# Side-chain changes in a minibinder against an archaeal HEPN domain protein

The target is a HEPN domain-containing protein from Archaea, possibly one domain of a longer chain. Its site is mostly helical, with aromatic and aliphatic side chains among polar and charged ones, and includes some loop residues.

Target sequence: MNEYYLKQLLNSNSKLNDKITEFIKEKIIVKQEVDINEIKGHIEKSEHNLNFIKDTLKQGYSDWAITGCYYAMYQAVLALILKKGYSSKNHDATLCILIKEYYKKGIEQEDVELMNKFFVDYQNLLFYIQAKNKREDATYSSNYKYDYKTVENLRIKAILFVNKAKEILK

The binder has 78 residues and meets the site with three helices.

Starting sequence: GVTDKEIDDAEAAAKSMTKSERHKAIDQVFAAAKKTLKEEREVAKKGPDTPEGKKRFKKLRRIMDLLPVFLMFLIPFL

This is the structural model for those sequences.
């Protein structure tokens, strides 16, 4: 999501609700019965992915970190919004429900911005892959290698986010 | 590394999937990655310097390079 648009949604309930209504009409956001086992499943998947990313970093696979951390955080947010009776099919819709139901109720602006930053960084990796399709070049992974310290800091932030989600779900 | 053909094949496969199939495929990619990483660790313990160990290690690293390409096409369509 564009950063300026995200701030508009954080500051305007009217704009947020209009967007959510649009997503519901498009069946991108769907109301569903709360399923405690599905909520637990999302959190378990989230934690397993974070532990896996720790292992990938130790074995030199730093390019897994952005994608894996995002997916772990996304799974944790799916658990949060399902507790409010929603499912979502994309990043923007998921953020909208996270803001509506949890902003200033356990989730701060920095948490929403962190999740959106990981998604933007993930999209930048996708653009990089598409650019490489025009060249026969075996250096894809080397151009997206973040240094270990940077990736470890990002992973720690994702862990803190997931732990916050777990506290909210108690 | 990952070839342009492998990238194109991953994109085509992901675009042909329904949303339900993409969710399942993402889970399968992470499961395959976890299995591959464990096997890579076992090869490293048994002495990766033998011809068999070097060949197997190279194969496992190619899998670990390819699987994120699938995720990069699967996740935006959730």
């Amino acid at each position: 999501m564009n950063e300026y648009y995200l701030k508009q949604l954080l500051n305007s309930n009217s704009k947020l609700n209009d967007k959510i209504t649009e997503f519901i009409k498009e069946k991108i956001i769907v109301k569903q019965e709360v399923d405690i086992n599905e909520i637990k499943g999302h959190i378990e998947k989230s934690e397993h992915n974070l532990n896996f990313i720790k292992d990938t970093l130790k074995q030199g696979y730093s390019d897994w970190a952005i994608t894996g951390c995002y997916y772990a955080m996304y799974q944790a947010v799916l658990a949060l919004i399902l507790k409010k009776g929603y499912s979502s099919k994309n990043h923007d819709a998921t953020l909208c429900i996270l803001i509506k139901e949890y902003y200033k109720k356990g989730i701060e602006q920095e948490d929403v911005e962190l999740m959106n930053k990981f998604f933007v960084d993930y999209q930048n990796l996708l653009f990089y892959i598409q650019a490489k399709n025009k060249r026969e070049d075996a250096t894809y992974s080397s151009n997206y290698k973040y240094d270990y310290k940077t990736v470890e800091n990002l992973r720690i932030k994702a862990i803190l986010f997931v732990n916050k989600a777990k506290e909210i779900l108690k | 590394g990952v070839t342009d053909k492998e990238i194109d094949d991953a994109e085509a496969a992901a675009k042909s999937m329904t949303k339900s199939e993409r969710h399942k495929a993402i889970d399968q990619v992470f499961a395959a990655a976890k299995k591959t990483l464990k096997e890579e660790r076992e090869v490293a313990k048994k002495g990766p310097d033998t011809p068999e160990g070097k060949k197997r290690f190279k194969k496992l690293r190619r899998i670990m390079d390819l699987l994120p390409v699938f995720l990069m096409f699967l996740i935006p369509f959730l």

All structures and effects here come from computational prediction, with nothing measured in a laboratory. Each variant changes the binder and is compared with the reference, the best design so far.

## Met64 to Phe

Is binding impaired by changing Met64 to Phe in helix 3?

Yes, it is predicted to suffer, so Met64 stays. Methionine lies against target Tyr61 and Trp64 and makes a backbone hydrogen bond to the latter. The variant cannot be placed reliably on the target; perhaps a rigid ring fits poorly where a flexible chain can settle.

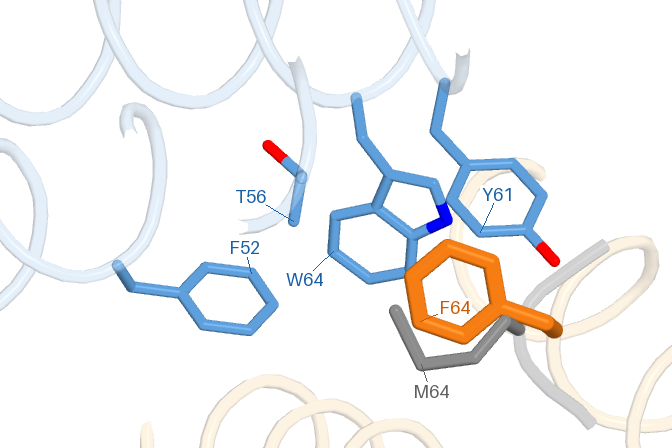
Met64 to Phe, with the old side chain gray, the new one orange, and target Phe52, Thr56, Tyr61 and Trp64 blue. These views use one predicted model apiece and draw its polar contacts as dashes; the description keeps to bonds found in a majority of the models.

## Arg41 to Asn

Weaker or stronger: the binder with Arg41 changed to Asn in helix 2?

Neither, by prediction, and the reference stands. Asparagine keeps the hydrogen bond to target Gln59 but loses the salt bridge to target Asp55, suggesting that this charge pair is dispensable.

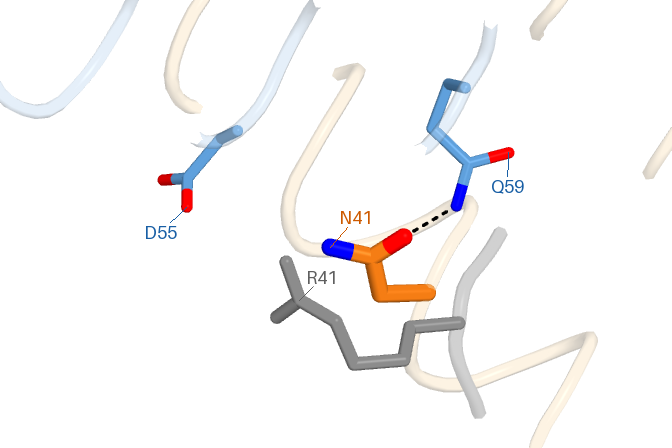
Arg41 to Asn beside target Asp55 and Gln59.

## Phe30 to Ser

What's the verdict on Phe30 to Ser in helix 2?

Unfavourable, with weaker predicted binding, so Phe30 remains. Its ring nestles among target Asn49, Phe52, Trp64, Gly68 and Tyr71. With serine, no dependable bound arrangement emerges, probably because a small polar group cannot cover this largely aromatic surface.

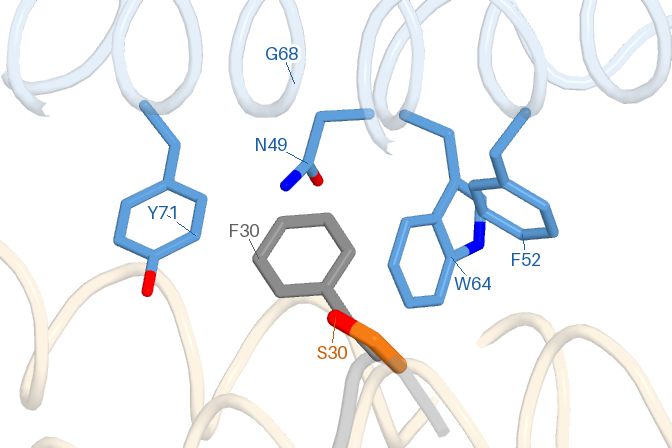
Phe30 to Ser among target Asn49, Phe52, Trp64, Gly68 and Tyr71.

## Pro76 to Lys

Does Pro76 to Lys, late in helix 3, hurt or help binding?

It helps greatly in the prediction, and this variant becomes the reference. Proline rests against target Tyr122, whereas lysine makes a backbone hydrogen bond to it and lies along target Leu126.

Elsewhere, binder Val2 and Asp65 gain hydrogen bonds to the target backbone at Tyr140 and Ser142, and binder Val29 reaches target Trp64, although binder Arg41 loses its polar links. Removing proline's backbone constraint may let the whole binder seat better.

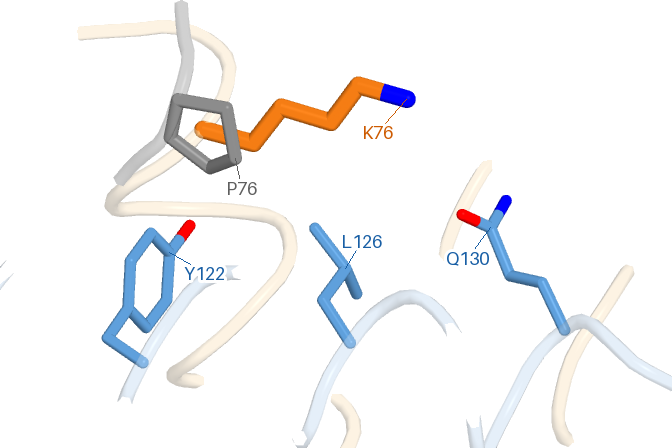
Pro76 to Lys near target Tyr122, Leu126 and Gln130.

## Asp4 to Lys and Phe30 to Met

Is binding impaired by Asp4 to Lys in helix 1 together with Phe30 to Met?

Yes, modelled binding weakens, and neither is kept. Position 4 trades target Lys132 and a salt bridge with Arg135 for contact with target Asn133 and Glu136. Met30 still meets target Phe52 and Trp64 but misses Asn49 and Tyr71. Either loss could be responsible.

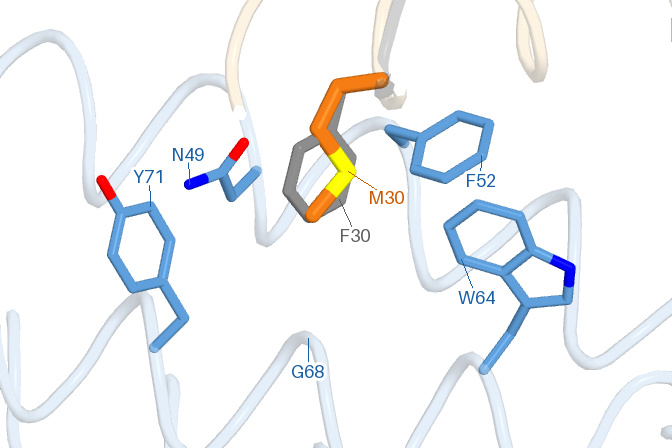
Phe30 to Met among target Asn49, Phe52, Trp64, Gly68 and Tyr71.

## Lys19 to Arg and His23 to Phe

Weaker or stronger: the binder with Lys19 to Arg and His23 to Phe in helix 2?

Stronger, as computed, and both enter the reference. Lys19 only grazes target Ser88 and Lys89, while arginine hydrogen-bonds to the Ser88 backbone. His23 hardly reaches target Tyr71, while phenylalanine sits against it. Arginine's branched donor group and phenylalanine's nonpolar ring both plausibly suit these partners, but their contributions cannot be separated.

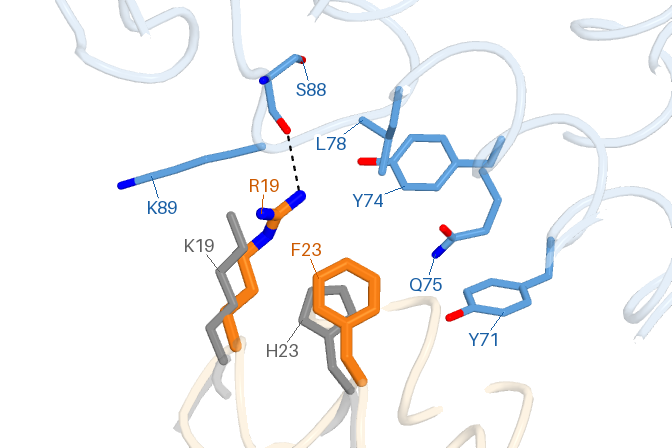
His23 to Phe and Lys19 to Arg near target Tyr71, Tyr74, Ser88 and Lys89.

## Glu11 to Arg

What's the verdict on Glu11 to Arg in helix 1?

Neutral: predicted binding is about the same, so Glu11 stays. Either side chain merely brushes target Gln130, which may be why reversing the charge matters little.

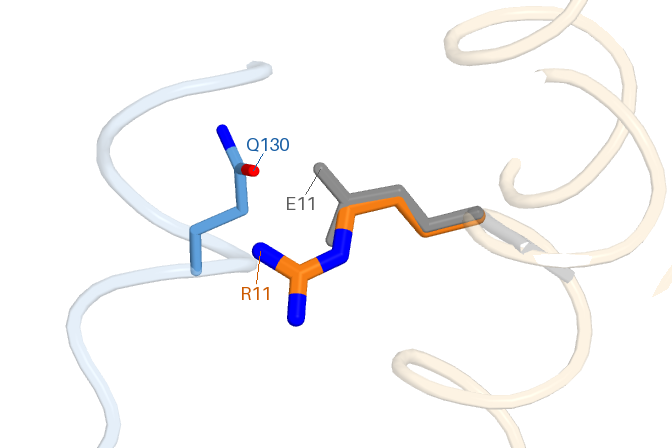
Glu11 to Arg beside target Gln130.

## Glu40 to Tyr and Asp65 to Val

Do Glu40 to Tyr in helix 2 and Asp65 to Val in helix 3 hurt or help?

Neither, according to the prediction, and the reference holds. Position 40 gives up its hydrogen bond to target Tyr61 and just skims target Gln59. Asp65 touches target Ser141 and hydrogen-bonds to the Ser142 backbone, while valine finds no lasting partner. These polar links seem expendable, perhaps because water competes for them.

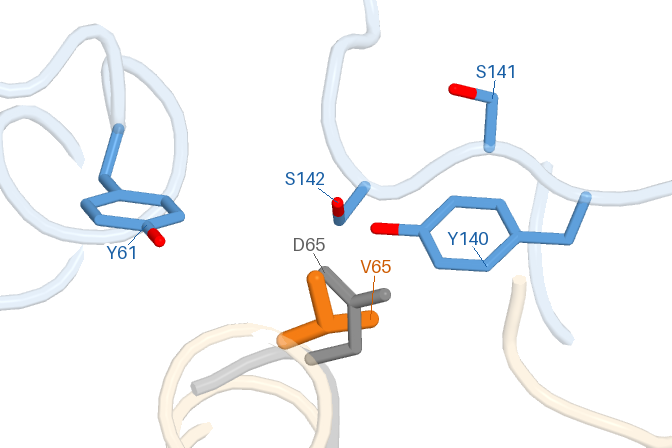
Asp65 to Val near target Tyr61, Tyr140, Ser141 and Ser142.

## Asp4 to Lys and Glu40 to Gln

Is binding impaired by pairing Asp4 to Lys with Glu40 to Gln?

No, it is predicted to be preserved, though neither change is adopted. Asp4, here in faint contact with target Ala138, gives way to a lysine against target Asn133. Gln40 retains the hydrogen bond to target Tyr61. The tolerance of Lys4 hints, without proof, that Met30 was the costly part of the earlier pair.

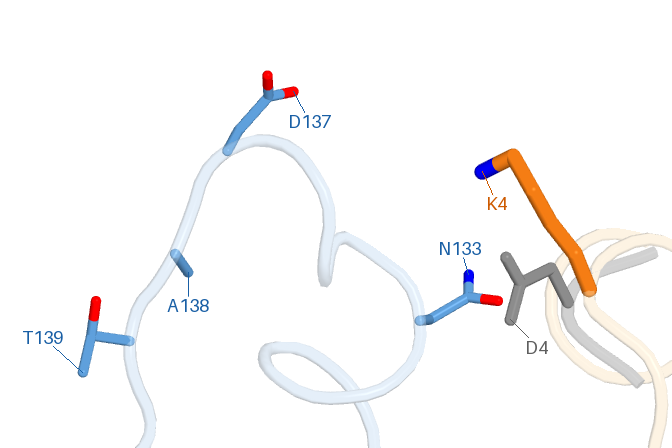
Asp4 to Lys near target Asn133, Asp137, Ala138 and Thr139.

## Ile7 to Tyr and Val69 to Trp

Weaker or stronger: the binder with Ile7 to Tyr in helix 1 and Val69 to Trp in helix 3?

Much weaker in the prediction, and both are discarded. Ile7 leans on target Ile129, whereas tyrosine meets and hydrogen-bonds to target Gln130. Trp69 keeps valine's partners, target Ile129 and Tyr140. Binder Val2 and Asp65 lose their hydrogen bonds to the target backbone at Tyr140 and Ser142. The added bulk may push that loop away, though neither change can be blamed alone.

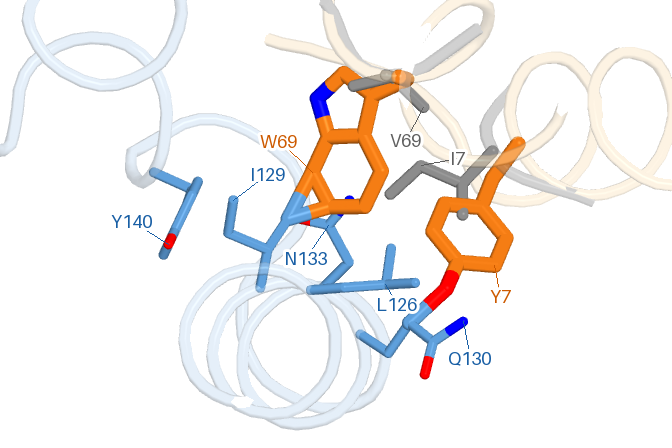
Ile7 to Tyr and Val69 to Trp around target Ile129, Gln130 and Tyr140.

## Arg19 to His and Phe73 to Trp

What's the verdict on Arg19 to His combined with Phe73 to Trp in helix 3?

Unfavourable: computed binding weakens, so the reference is retained. The shorter histidine loses the hydrogen bond to the backbone of target Ser88 and rests on target Lys89. Trp73 meets target Leu126 and Gln130, as phenylalanine does. The lost bond is a plausible cause, but the larger ring may also contribute.

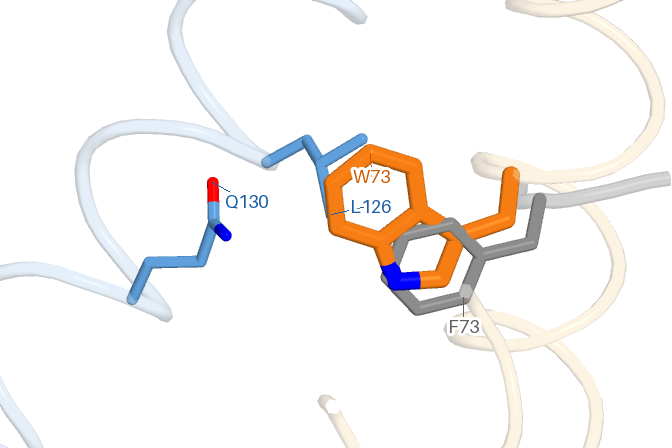
Phe73 to Trp beside target Leu126 and Gln130.

## Asp27 to Tyr and Arg61 to Tyr

Do Asp27 to Tyr in helix 2 and Arg61 to Tyr in helix 3 hurt or help?

Together they hurt predicted binding and are dropped. Asp27 forms a salt bridge with target Lys45, while its replacement has no stable contact. Binder Arg61 lies against target Tyr61 and hydrogen-bonds to it and to the target's Ser142 backbone; the new tyrosine scarcely meets that ring. Either set of losses might explain the decline.

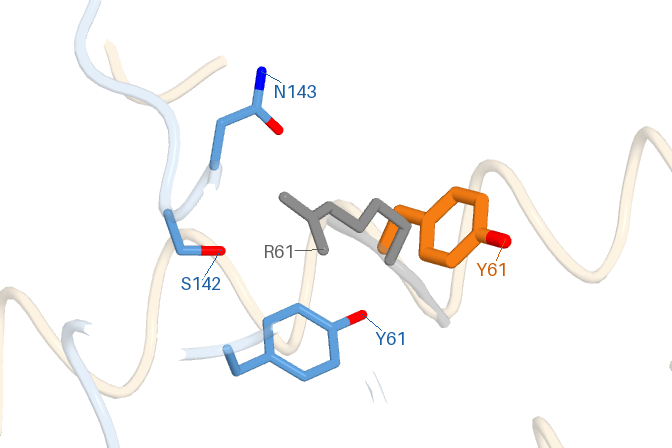
Binder Arg61 to Tyr near target Tyr61, Ser142 and Asn143.

## Pro68 to Leu

Is binding impaired by Pro68 to Leu within helix 3?

Not at all; it is predicted to improve, and Leu68 joins the reference. Proline contacts target Trp64, while leucine also reaches target Asp63 and Thr67. Binder Leu37, Glu40 and Arg41 gain hydrogen bonds to target Gln59, though binder Leu67 leaves target Trp64. Leucine probably fills the space better and steadies the helix by restoring a backbone NH.

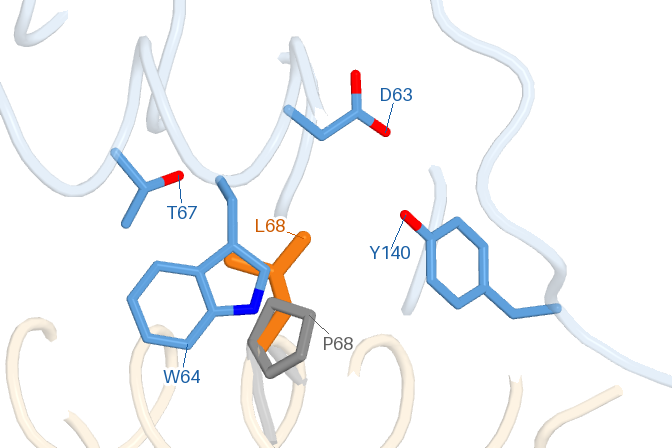
Pro68 to Leu among target Asp63, Trp64, Thr67 and Tyr140.

## Ala33 to Gly

Weaker or stronger: the binder with Ala33 changed to Gly in helix 2?

Neither, as modelled, so alanine remains. Its methyl group sits against target Phe52 and Trp64, whereas glycine only grazes Phe52. Larger binder neighbours may cover these rings well enough.

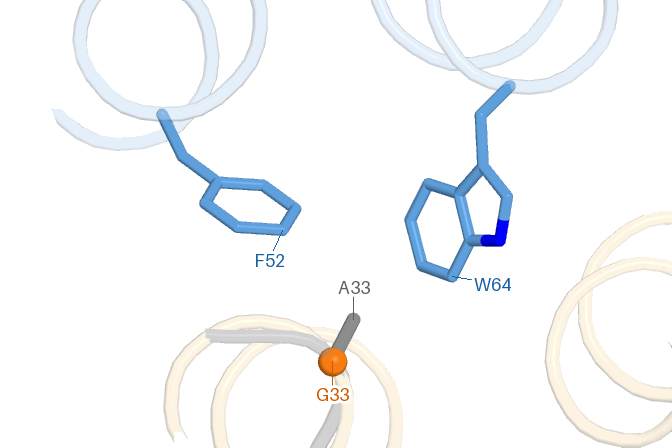
Ala33 to Gly beside target Phe52 and Trp64.

## Val29 to Ile

What's the verdict on Val29 to Ile in helix 2?

Neutral, with expected binding essentially unchanged, and Val29 stays. Both branched side chains touch target Trp64, and the extra carbon finds no new partner.

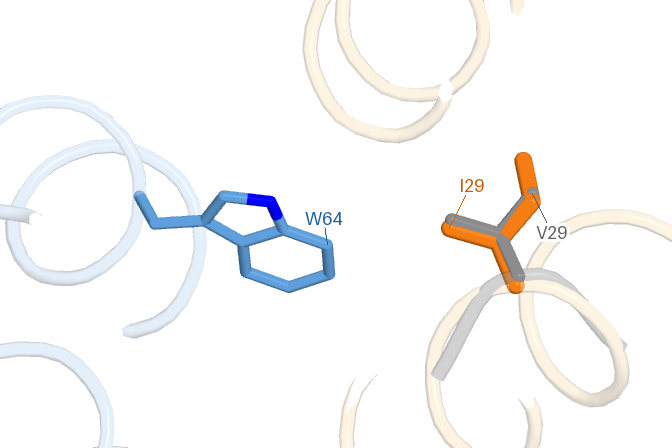
Val29 to Ile beside target Trp64.

## Leu60 to Ala and Lys76 to Arg

Do Leu60 to Ala and Lys76 to Arg, both in helix 3, hurt or help?

Neither, by prediction, so the reference is unchanged. Position 60 stays at the fringe of target Tyr61 with either side chain. Arg76 reproduces lysine's backbone hydrogen bond to target Tyr122 and its contact with target Leu126, suggesting that either long, flexible residue serves.

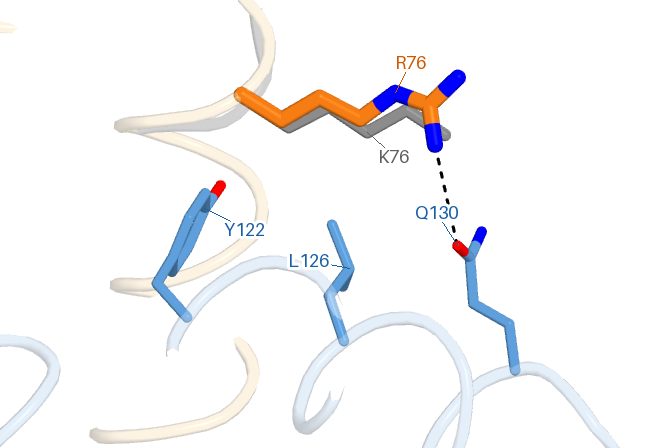
Lys76 to Arg near target Tyr122, Leu126 and Gln130.

## The best design overall

The best design carries Lys19 to Arg, His23 to Phe, Pro68 to Leu and Pro76 to Lys. Its predicted binding is far better than the starting design's, and its interface is modelled with confidence.

Final sequence: GVTDKEIDDAEAAAKSMTRSERFKAIDQVFAAAKKTLKEEREVAKKGPDTPEGKKRFKKLRRIMDLLLVFLMFLIKFL

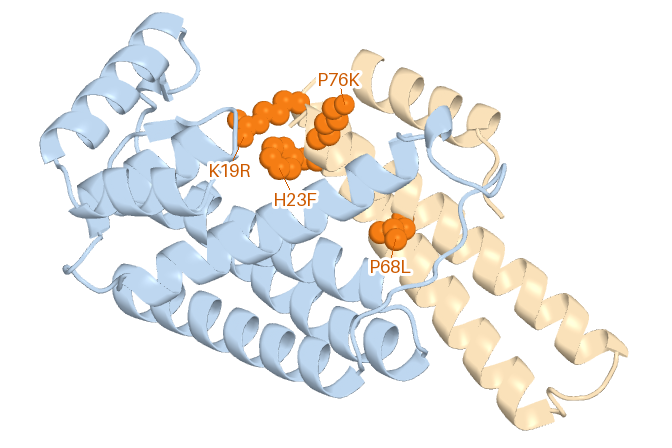
The whole final complex, with the target pale blue, the binder pale orange and side chains that differ from the start as orange spheres.

## What does this target want from a binder?

The predictions favour nonpolar cover from helices 2 and 3 over target Phe52, Tyr61, Trp64 and Tyr71. On the binder, that means an aromatic ring at 30, flexible methionine at 64 and leucine at 68. Near target Tyr122 and Leu126, they favour a long side chain at binder position 76, either lysine or apparently arginine.

Other preferences rest on paired changes: binder Arg19 with Phe23, facing target Ser88 and Tyr71; charged Asp27 and Arg61, facing target Lys45 and Tyr61; and compact Ile7 and Val69 beside target Ile129. Binder positions 11, 29, 33, 40, 41, 60 and 65 appear to tolerate the replacements tried.

The predictions argue against proline at binder positions 68 and 76, losing the ring at 30, phenylalanine at 64, and large aromatics at 7 and 69 together.